Biochemist: The target is a bacterial XRE-family transcriptional regulator, or one domain of it: MDNINLKFGKKLRQLRTERNMTQEELAEKSGIDYKYLQKLEGQSPSSPTLSTLEKLAVGLDITIIQLLSDIQ

The starting nanobody is: QVKLQQSGGGLVQPGGSLRLSCAASESLNDRNALGWYRQAPGNQRELVATILSESNIEYADSVKGRFTISRDNAKNTVYLQMNNLEPGDTAVYYCNLLKLSRSTGIRPYWGQGTQVTVSS

Co-folded model of the target and the binder:
């Protein structure tokens, strides 16, 4: 069963690793909890809220639409 | 439950233009990311364009400079203007809406699909 939260987690991991960032580094730059970031990229992810998306976009230095594009 | 009703499309010669429309059953706002995807026979669905705001737009490399996504929140509609069409643009085009929320996260909705055929 395809799950948009799983697809988002894969996109997040791709964007992070392309920038040579660890999960801890991204969590720090984004101002989000490290364990929450681990969950977003994990096998049972929660759905990111708009606030979380805004913080991740800042941490990755991209726009929200770049973060969300092609997760379908 | 948001419903997306697509219109436009059809048969056009190479070099021609088409405009796709997608109307949402509820009001659009700045927490709705809208987009267009396409799928040709035997291929995976691919991104064409997405828009959150006038300053927050993404295009696939293959359509940059030829396609323009826009939205009219007063009409609850997103558009795809397709210029200089090529046979490789032949596909079923799908409208997509992502509702972004502070409480429920990301919720996706899809339109029914519209065939675009570019015939040489």
């Amino acid at each position: 069963m395809d799950n948009i939260n799983l697809k988002f987690g894969k996109k997040l991991r791709q964007l992070r690793t392309e920038r040579n960032m660890t999960q801890e580094e991204l969590a720090e730059k984004s101002g989000i909890d490290y364990k929450y970031l681990q969950k977003l990229e994990g096998q049972s992810p929660s759905s990111p809220t708009l606030s979380t998306l805004e913080k991740l976009a800042v941490g990755l230095d991209i726009t929200i639409i770049q973060l969300l594009s092609d997760i379908q | 439950q948001v419903k997306l009703q697509q219109s436009g499309g059809g048969l056009v010669q190479p070099g021609g233009s088409l405009r796709l429309s997608c109307a949402a059953s509820e009001s659009l706002n700045d927490r709705n990311a809208l987009g267009w995807y396409r799928q040709a026979p035997g291929n995976q669905r691919e991104l064409v364009a997405t828009i959150l705001s006038e300053s927050n737009i993404e295009y696939a490399d293959s359509v940059k400079g030829r396609f323009t996504i826009s939205r009219d929140n007063a009409k609850n509609t997103v558009y795809l203007q397709m210029n200089n069409l090529e046979p490789g643009d032949t596909a079923v085009y799908y409208c997509n809406l992502l509702k972004l929320s502070r409480s429920t996260g990301i919720r996706p909705y899809w339109g029914q699909g519209t065939q675009v055929t570019v015939s040489s």

Where do they meet?

Structural biologist: At a helical target surface bearing the hydrophobic Ile4, Leu50, Ile64, Ile65 and Leu68, along with Glu54, the Ser47–Thr49 loop and the tail ending at Gln72. Numbering runs sequentially along each chain, without an antibody scheme. All structures and binding outcomes here are computed rather than measured.

Biochemist: The best design so far is always the template. Is Asn96Gln/Gly105Leu, in CDR3, favourable for binding?

Structural biologist: No, strongly unfavourable in prediction. Binder Asn96 hydrogen-bonds to target Gln72, and Gly105 skims the target's Ser47–Thr49 loop. Larger side chains may crowd either spot, but the variant cannot be placed reliably.

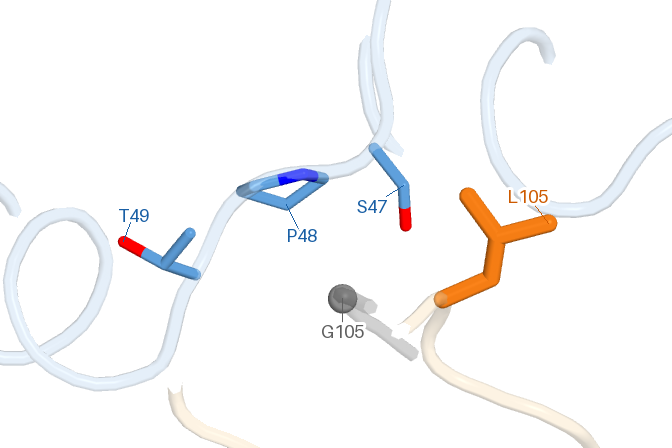
Gly105Leu overlaid on the template's pose, with the old side chain gray, the new orange, and target Ser47, Pro48 and Thr49 blue. These views use one predicted model apiece and draw its polar contacts as dashes; the text counts only contacts that most of the models share.

Biochemist: Does Leu52Trp/Leu98Phe bind better or worse than the template?

Structural biologist: Far worse, as modelled, with no dependable pose. The binder's leucines rest against target Ile64 and Gln72 respectively, where aromatic rings may not fit.

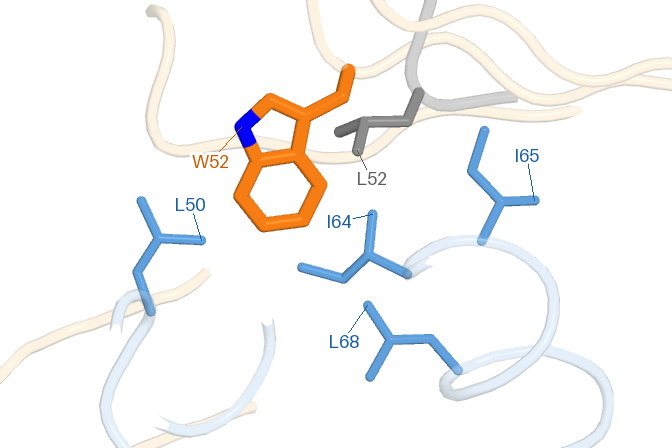
Leu52Trp with target Ile64, Ile65 and Leu68.

Biochemist: Does binding get worse or better with Asn56Thr/Arg102Lys?

Structural biologist: Most likely much worse, by prediction, and placement is uncertain. Binder Asn56 hydrogen-bonds to target Thr63 and Ile65, while Arg102 forms a salt bridge with target Glu54. Similar chemistry with different reach may not preserve these.

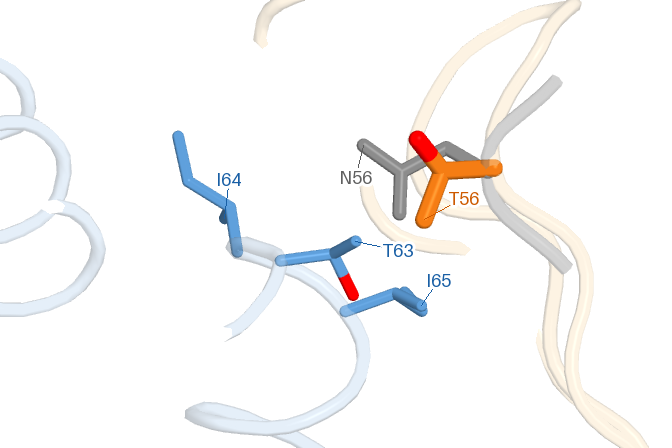
Asn56Thr overlaid on the template's pose, with target Thr63, Ile64 and Ile65.

Biochemist: Is Arg31Ser/Ala33Leu, in CDR1, favourable?

Structural biologist: Yes, predicted favourable, and it becomes the template. Binder Ala33 only grazes target Ile65, whereas Leu33 packs against Ile65 and Leu68. Binder Leu98 also gains target Ile4 and Leu68. Covering this hydrophobic patch plausibly outweighs the losses, including binder Arg31's packing against target Leu50, though neither mutation is tested alone.

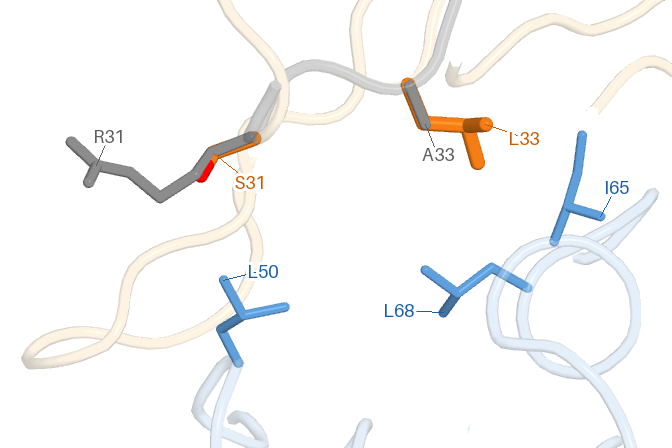
Arg31Ser/Ala33Leu with target Leu50, Ile65 and Leu68.

Biochemist: Tell me whether Ile57Leu/Ile106Pro leaves binding better or worse.

Structural biologist: Worse, as computed. Either side chain at binder position 57 merely brushes target Ile65. In CDR3, Pro106 keeps target Pro48 but loses Ile4 and the backbone hydrogen bond to Ser47, perhaps because proline constrains the backbone and lacks an amide hydrogen.

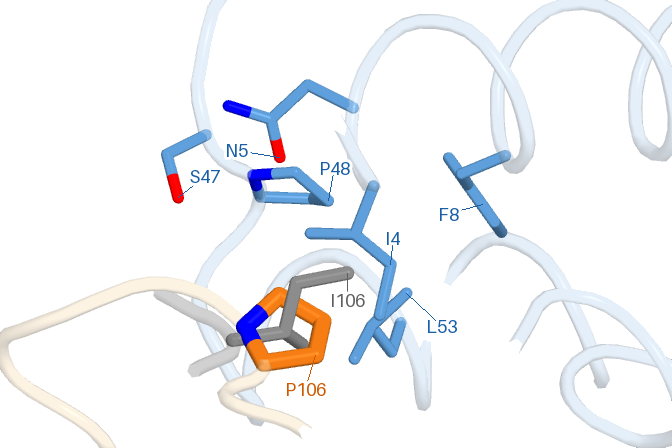
Ile106Pro with target Ile4, Ser47 and Pro48.

Biochemist: Which way does binding go with Asn29Asp/Asn56Asp?

Structural biologist: Better, the prediction suggests, so both mutations carry forward. Binder Asn56 has only glancing contacts in this template; Asp56 packs against target Ile65, and binder Leu52 regains target Ile64. Binder position 29 makes no lasting contact either way. The contacts do not explain any role for the added charges.

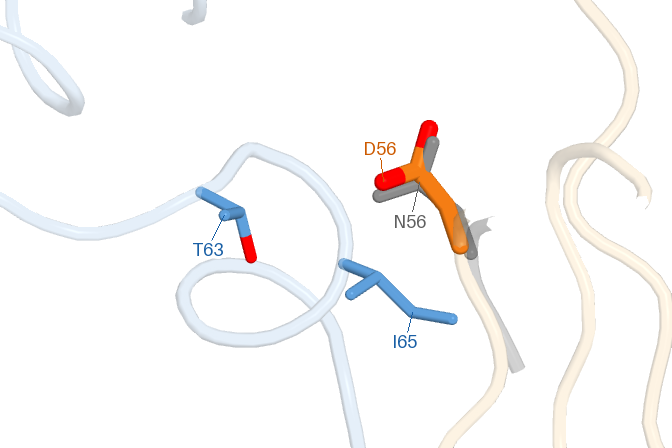
Asn56Asp with target Thr63 and Ile65.

Biochemist: Is Ile51Val/Leu98Val a favourable change?

Structural biologist: No, it is predicted to be very unfavourable, without a trustworthy pose. Binder Ile51 hardly meets the target, but Leu98 lies against target Ile4 and Leu68, which a shorter valine may not reach.

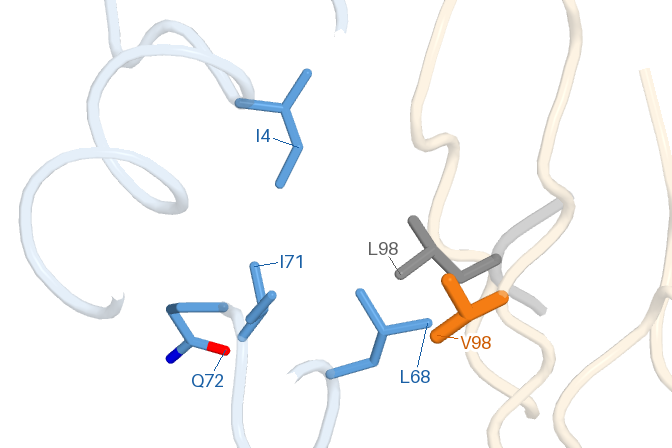
Leu98Val with target Ile4, Leu68 and Ile71.

Biochemist: Is Thr50Tyr/Leu100Trp better or worse than the template?

Structural biologist: Far worse in prediction, with no settled placement. Binder Thr50 already fits against target Ile65, and binder Leu100 against target Leu50 and Leu68. Large rings could overfill those spaces.

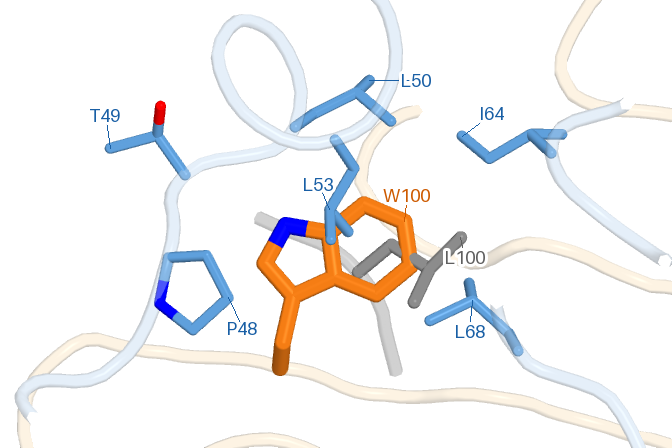
Leu100Trp with target Leu50, Leu53 and Leu68.

Biochemist: Does Glu58Asp/Arg102Gly weaken or strengthen binding?

Structural biologist: It most likely weakens it greatly, as modelled. Binder Asp58 keeps the hydrogen bond to target Ser69 but loses Ile65. Gly102 gives up both the salt bridge to target Glu54 and packing against Leu50. Binder Thr50 and Leu98 lose packing too, suggesting a wider loosening.

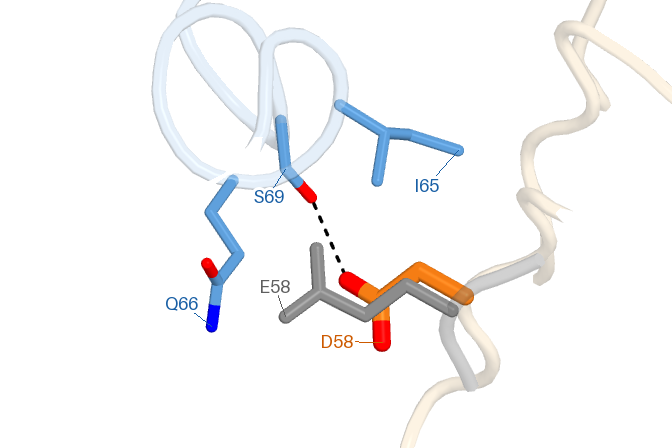
Glu58Asp with target Ile65, Gln66 and Ser69.

Biochemist: Would Leu52Tyr/Ser101Tyr be favourable?

Structural biologist: Neutral, by prediction, so the template stays. Binder Tyr52 keeps target Ile64 and adds Ile65 without evident benefit. Binder position 101 still hydrogen-bonds to target Leu50, backbone to backbone, an interaction that does not directly use the side chain.

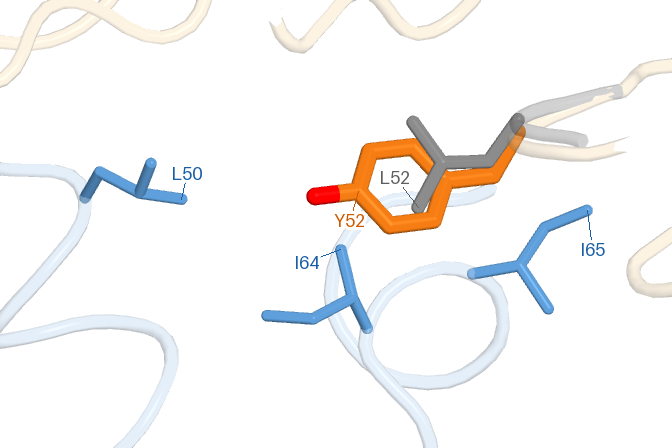
Leu52Tyr with target Leu50, Ile64 and Ile65.

Biochemist: Does Ser101Val/Pro108Lys leave binding better or worse?

Structural biologist: Far worse, as computed, and the pose is unreliable. Lysine puts a charge where binder Pro108 meets the hydrophobic target Ile4. Branched valine might also strain the backbone that pairs with target Leu50.

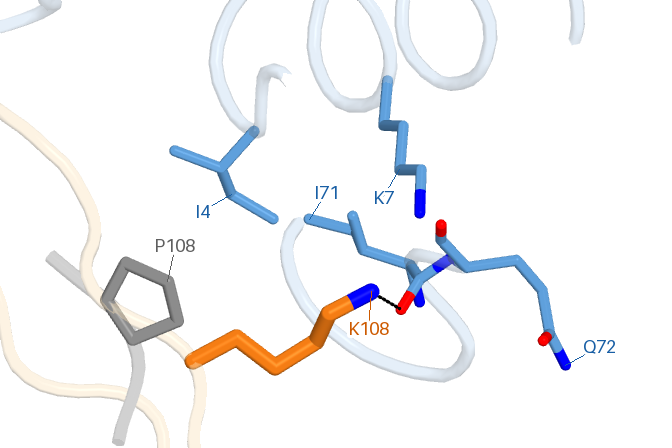
Pro108Lys with target Ile4, Lys7 and Gln72.

Biochemist: Does binding rise or fall with Leu33Tyr/Asp56Ile?

Structural biologist: It is expected to fall sharply, and no convincing complex emerges. Both original binder residues contact target Ile65, with Leu33 also reaching Leu68. Tyrosine may be too bulky, or isoleucine may suit the CDR2 loop poorly.

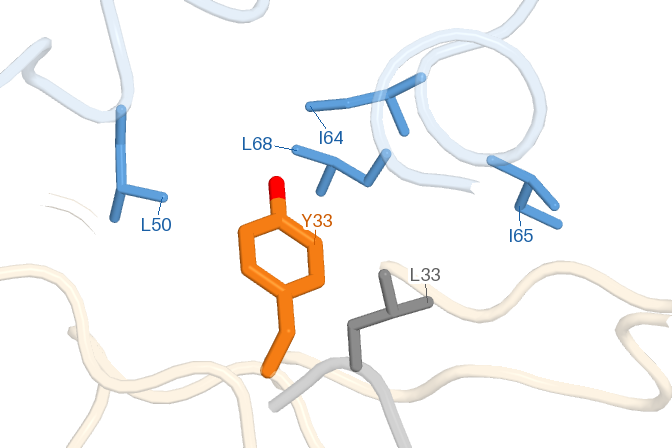
Leu33Tyr with target Leu50, Ile65 and Leu68.

Biochemist: Is Leu52Arg/Ile106Leu favourable?

Structural biologist: No, highly unfavourable in prediction, with placement unresolved. Arginine would bring charge beside target Ile64. Leucine branches differently from binder Ile106 and might fit target Ile4 and Pro48 less well.

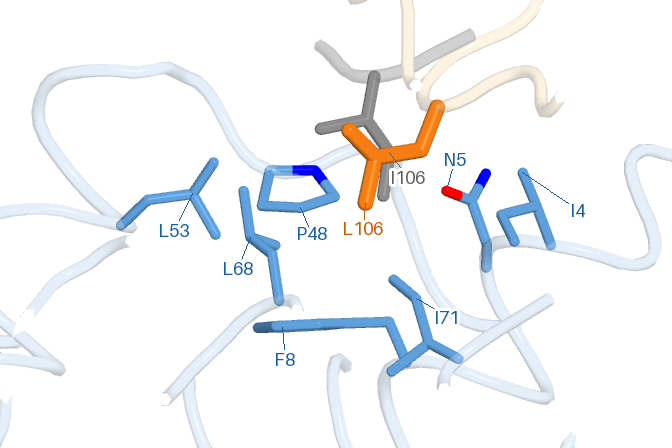
Ile106Leu with target Ile4, Phe8 and Pro48.

Biochemist: How does Ser103Thr compare with the template?

Structural biologist: Predicted binding is better, and the mutation is kept. Both side chains only brush target Thr49 from CDR3, so the contacts leave the gain unexplained.

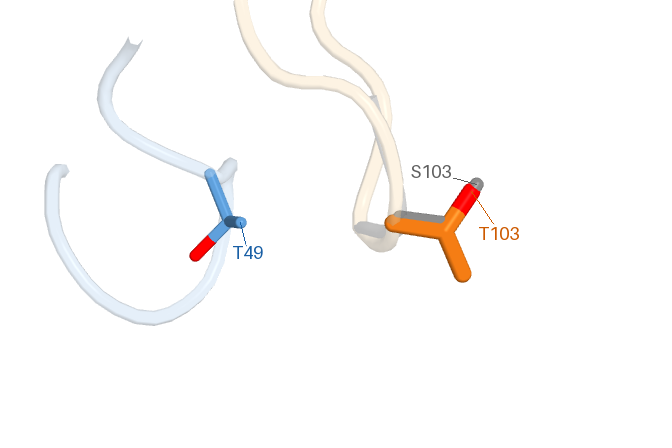
Ser103Thr with target Thr49.

Biochemist: Does binding get worse or better in the Arg102Gly/Pro108Gly trial?

Structural biologist: Much worse, most likely, going by the model. Binder position 102 loses its salt bridge to target Glu54 and its packing against Leu50, while 108 scarcely reaches target Ile4. Two glycines may also leave CDR3 too flexible.

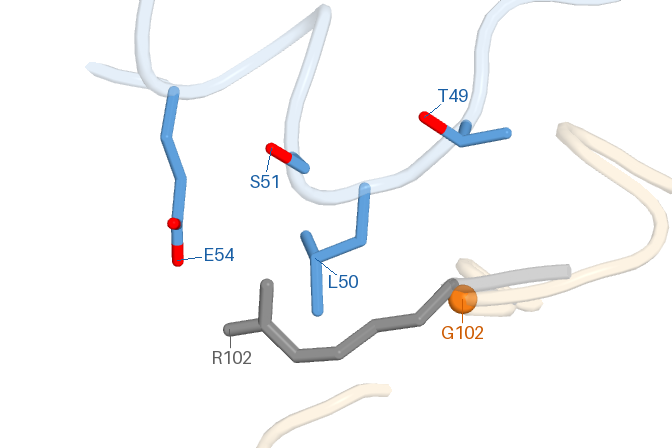
Arg102Gly with target Thr49, Leu50 and Glu54.

Biochemist: Is Ile51Met/Asn96Ser favourable?

Structural biologist: Yes, favourable as predicted, and both join the template. Before and after, these positions only graze target Ile65 and Gln72 respectively. Elsewhere, binder Leu98 gains target Ile71, while target Gln72 gains packing from binder Pro108 and a hydrogen bond from binder Tyr109's backbone. The benefit may be indirect, through better seating of the target's tail.

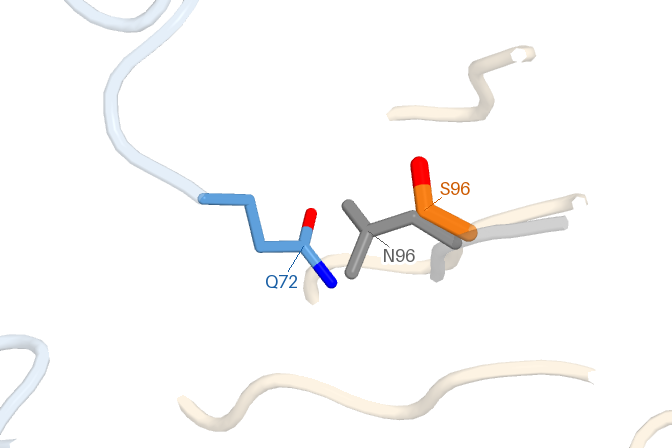
Asn96Ser with target Gln72.

Biochemist: Tell me whether Thr50Asp/Leu97Asn binds better or worse.

Structural biologist: Far worse, by prediction, with no credible pose. Aspartate introduces charge where binder Thr50 meets target Ile65. Binder Leu97 bonds to target Gln72 through its backbone, so any harm from asparagine may involve loop shape.

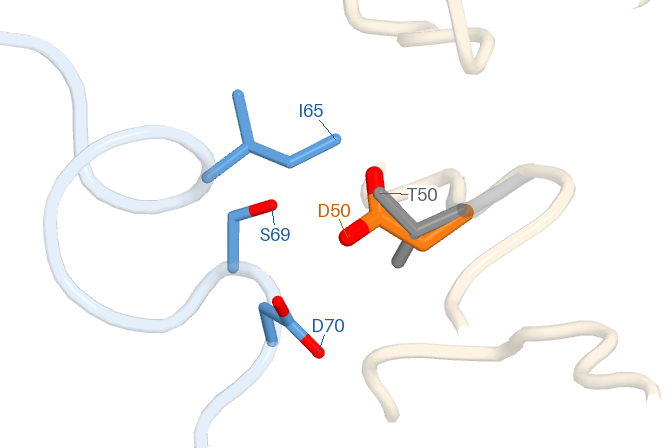
Thr50Asp overlaid on the template's pose, with target Ile65, Ser69 and Asp70.

Biochemist: Which design is best overall?

Structural biologist: The one carrying Asn29Asp/Arg31Ser/Ala33Leu/Ile51Met/Asn56Asp/Asn96Ser/Ser103Thr, predicted to bind far better than the start: QVKLQQSGGGLVQPGGSLRLSCAASESLDDSNLLGWYRQAPGNQRELVATMLSESDIEYADSVKGRFTISRDNAKNTVYLQMNNLEPGDTAVYYCSLLKLSRTTGIRPYWGQGTQVTVSS

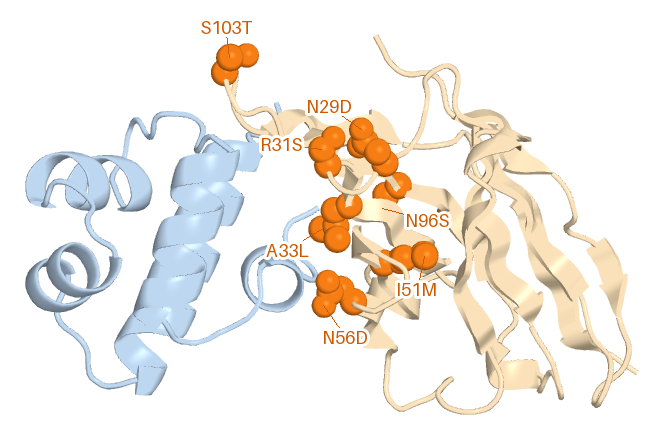
The final complex, with the target pale blue, the binder pale orange and the mutated side chains as orange spheres.

Biochemist: What does this target want from a binder?

Structural biologist: The predictions favour medium-sized aliphatic side chains on its hydrophobic face: binder Leu33, Leu98, Leu100 and Ile106 together cover target Ile4, Pro48, Leu50, Ile65 and Leu68. Binder Thr50, Asp56 and Glu58 surround target Ile65, and binder position 52 appears to accept leucine or tyrosine against target Ile64.

Around that core, they favour binder Arg102 paired with target Glu54, binder Glu58 bonded to target Ser69, and backbone hydrogen bonds to target Ser47, Leu50 and Gln72. The rings of binder Tyr37, Pro108 and Trp110 cradle that terminal glutamine.

They disfavour bulky rings at binder positions 33, 50, 98 and 100, new charges at 50, 52 and 108, and shortening Leu98 or Arg102. Those warnings all come from paired mutations, so each position's share is an inference.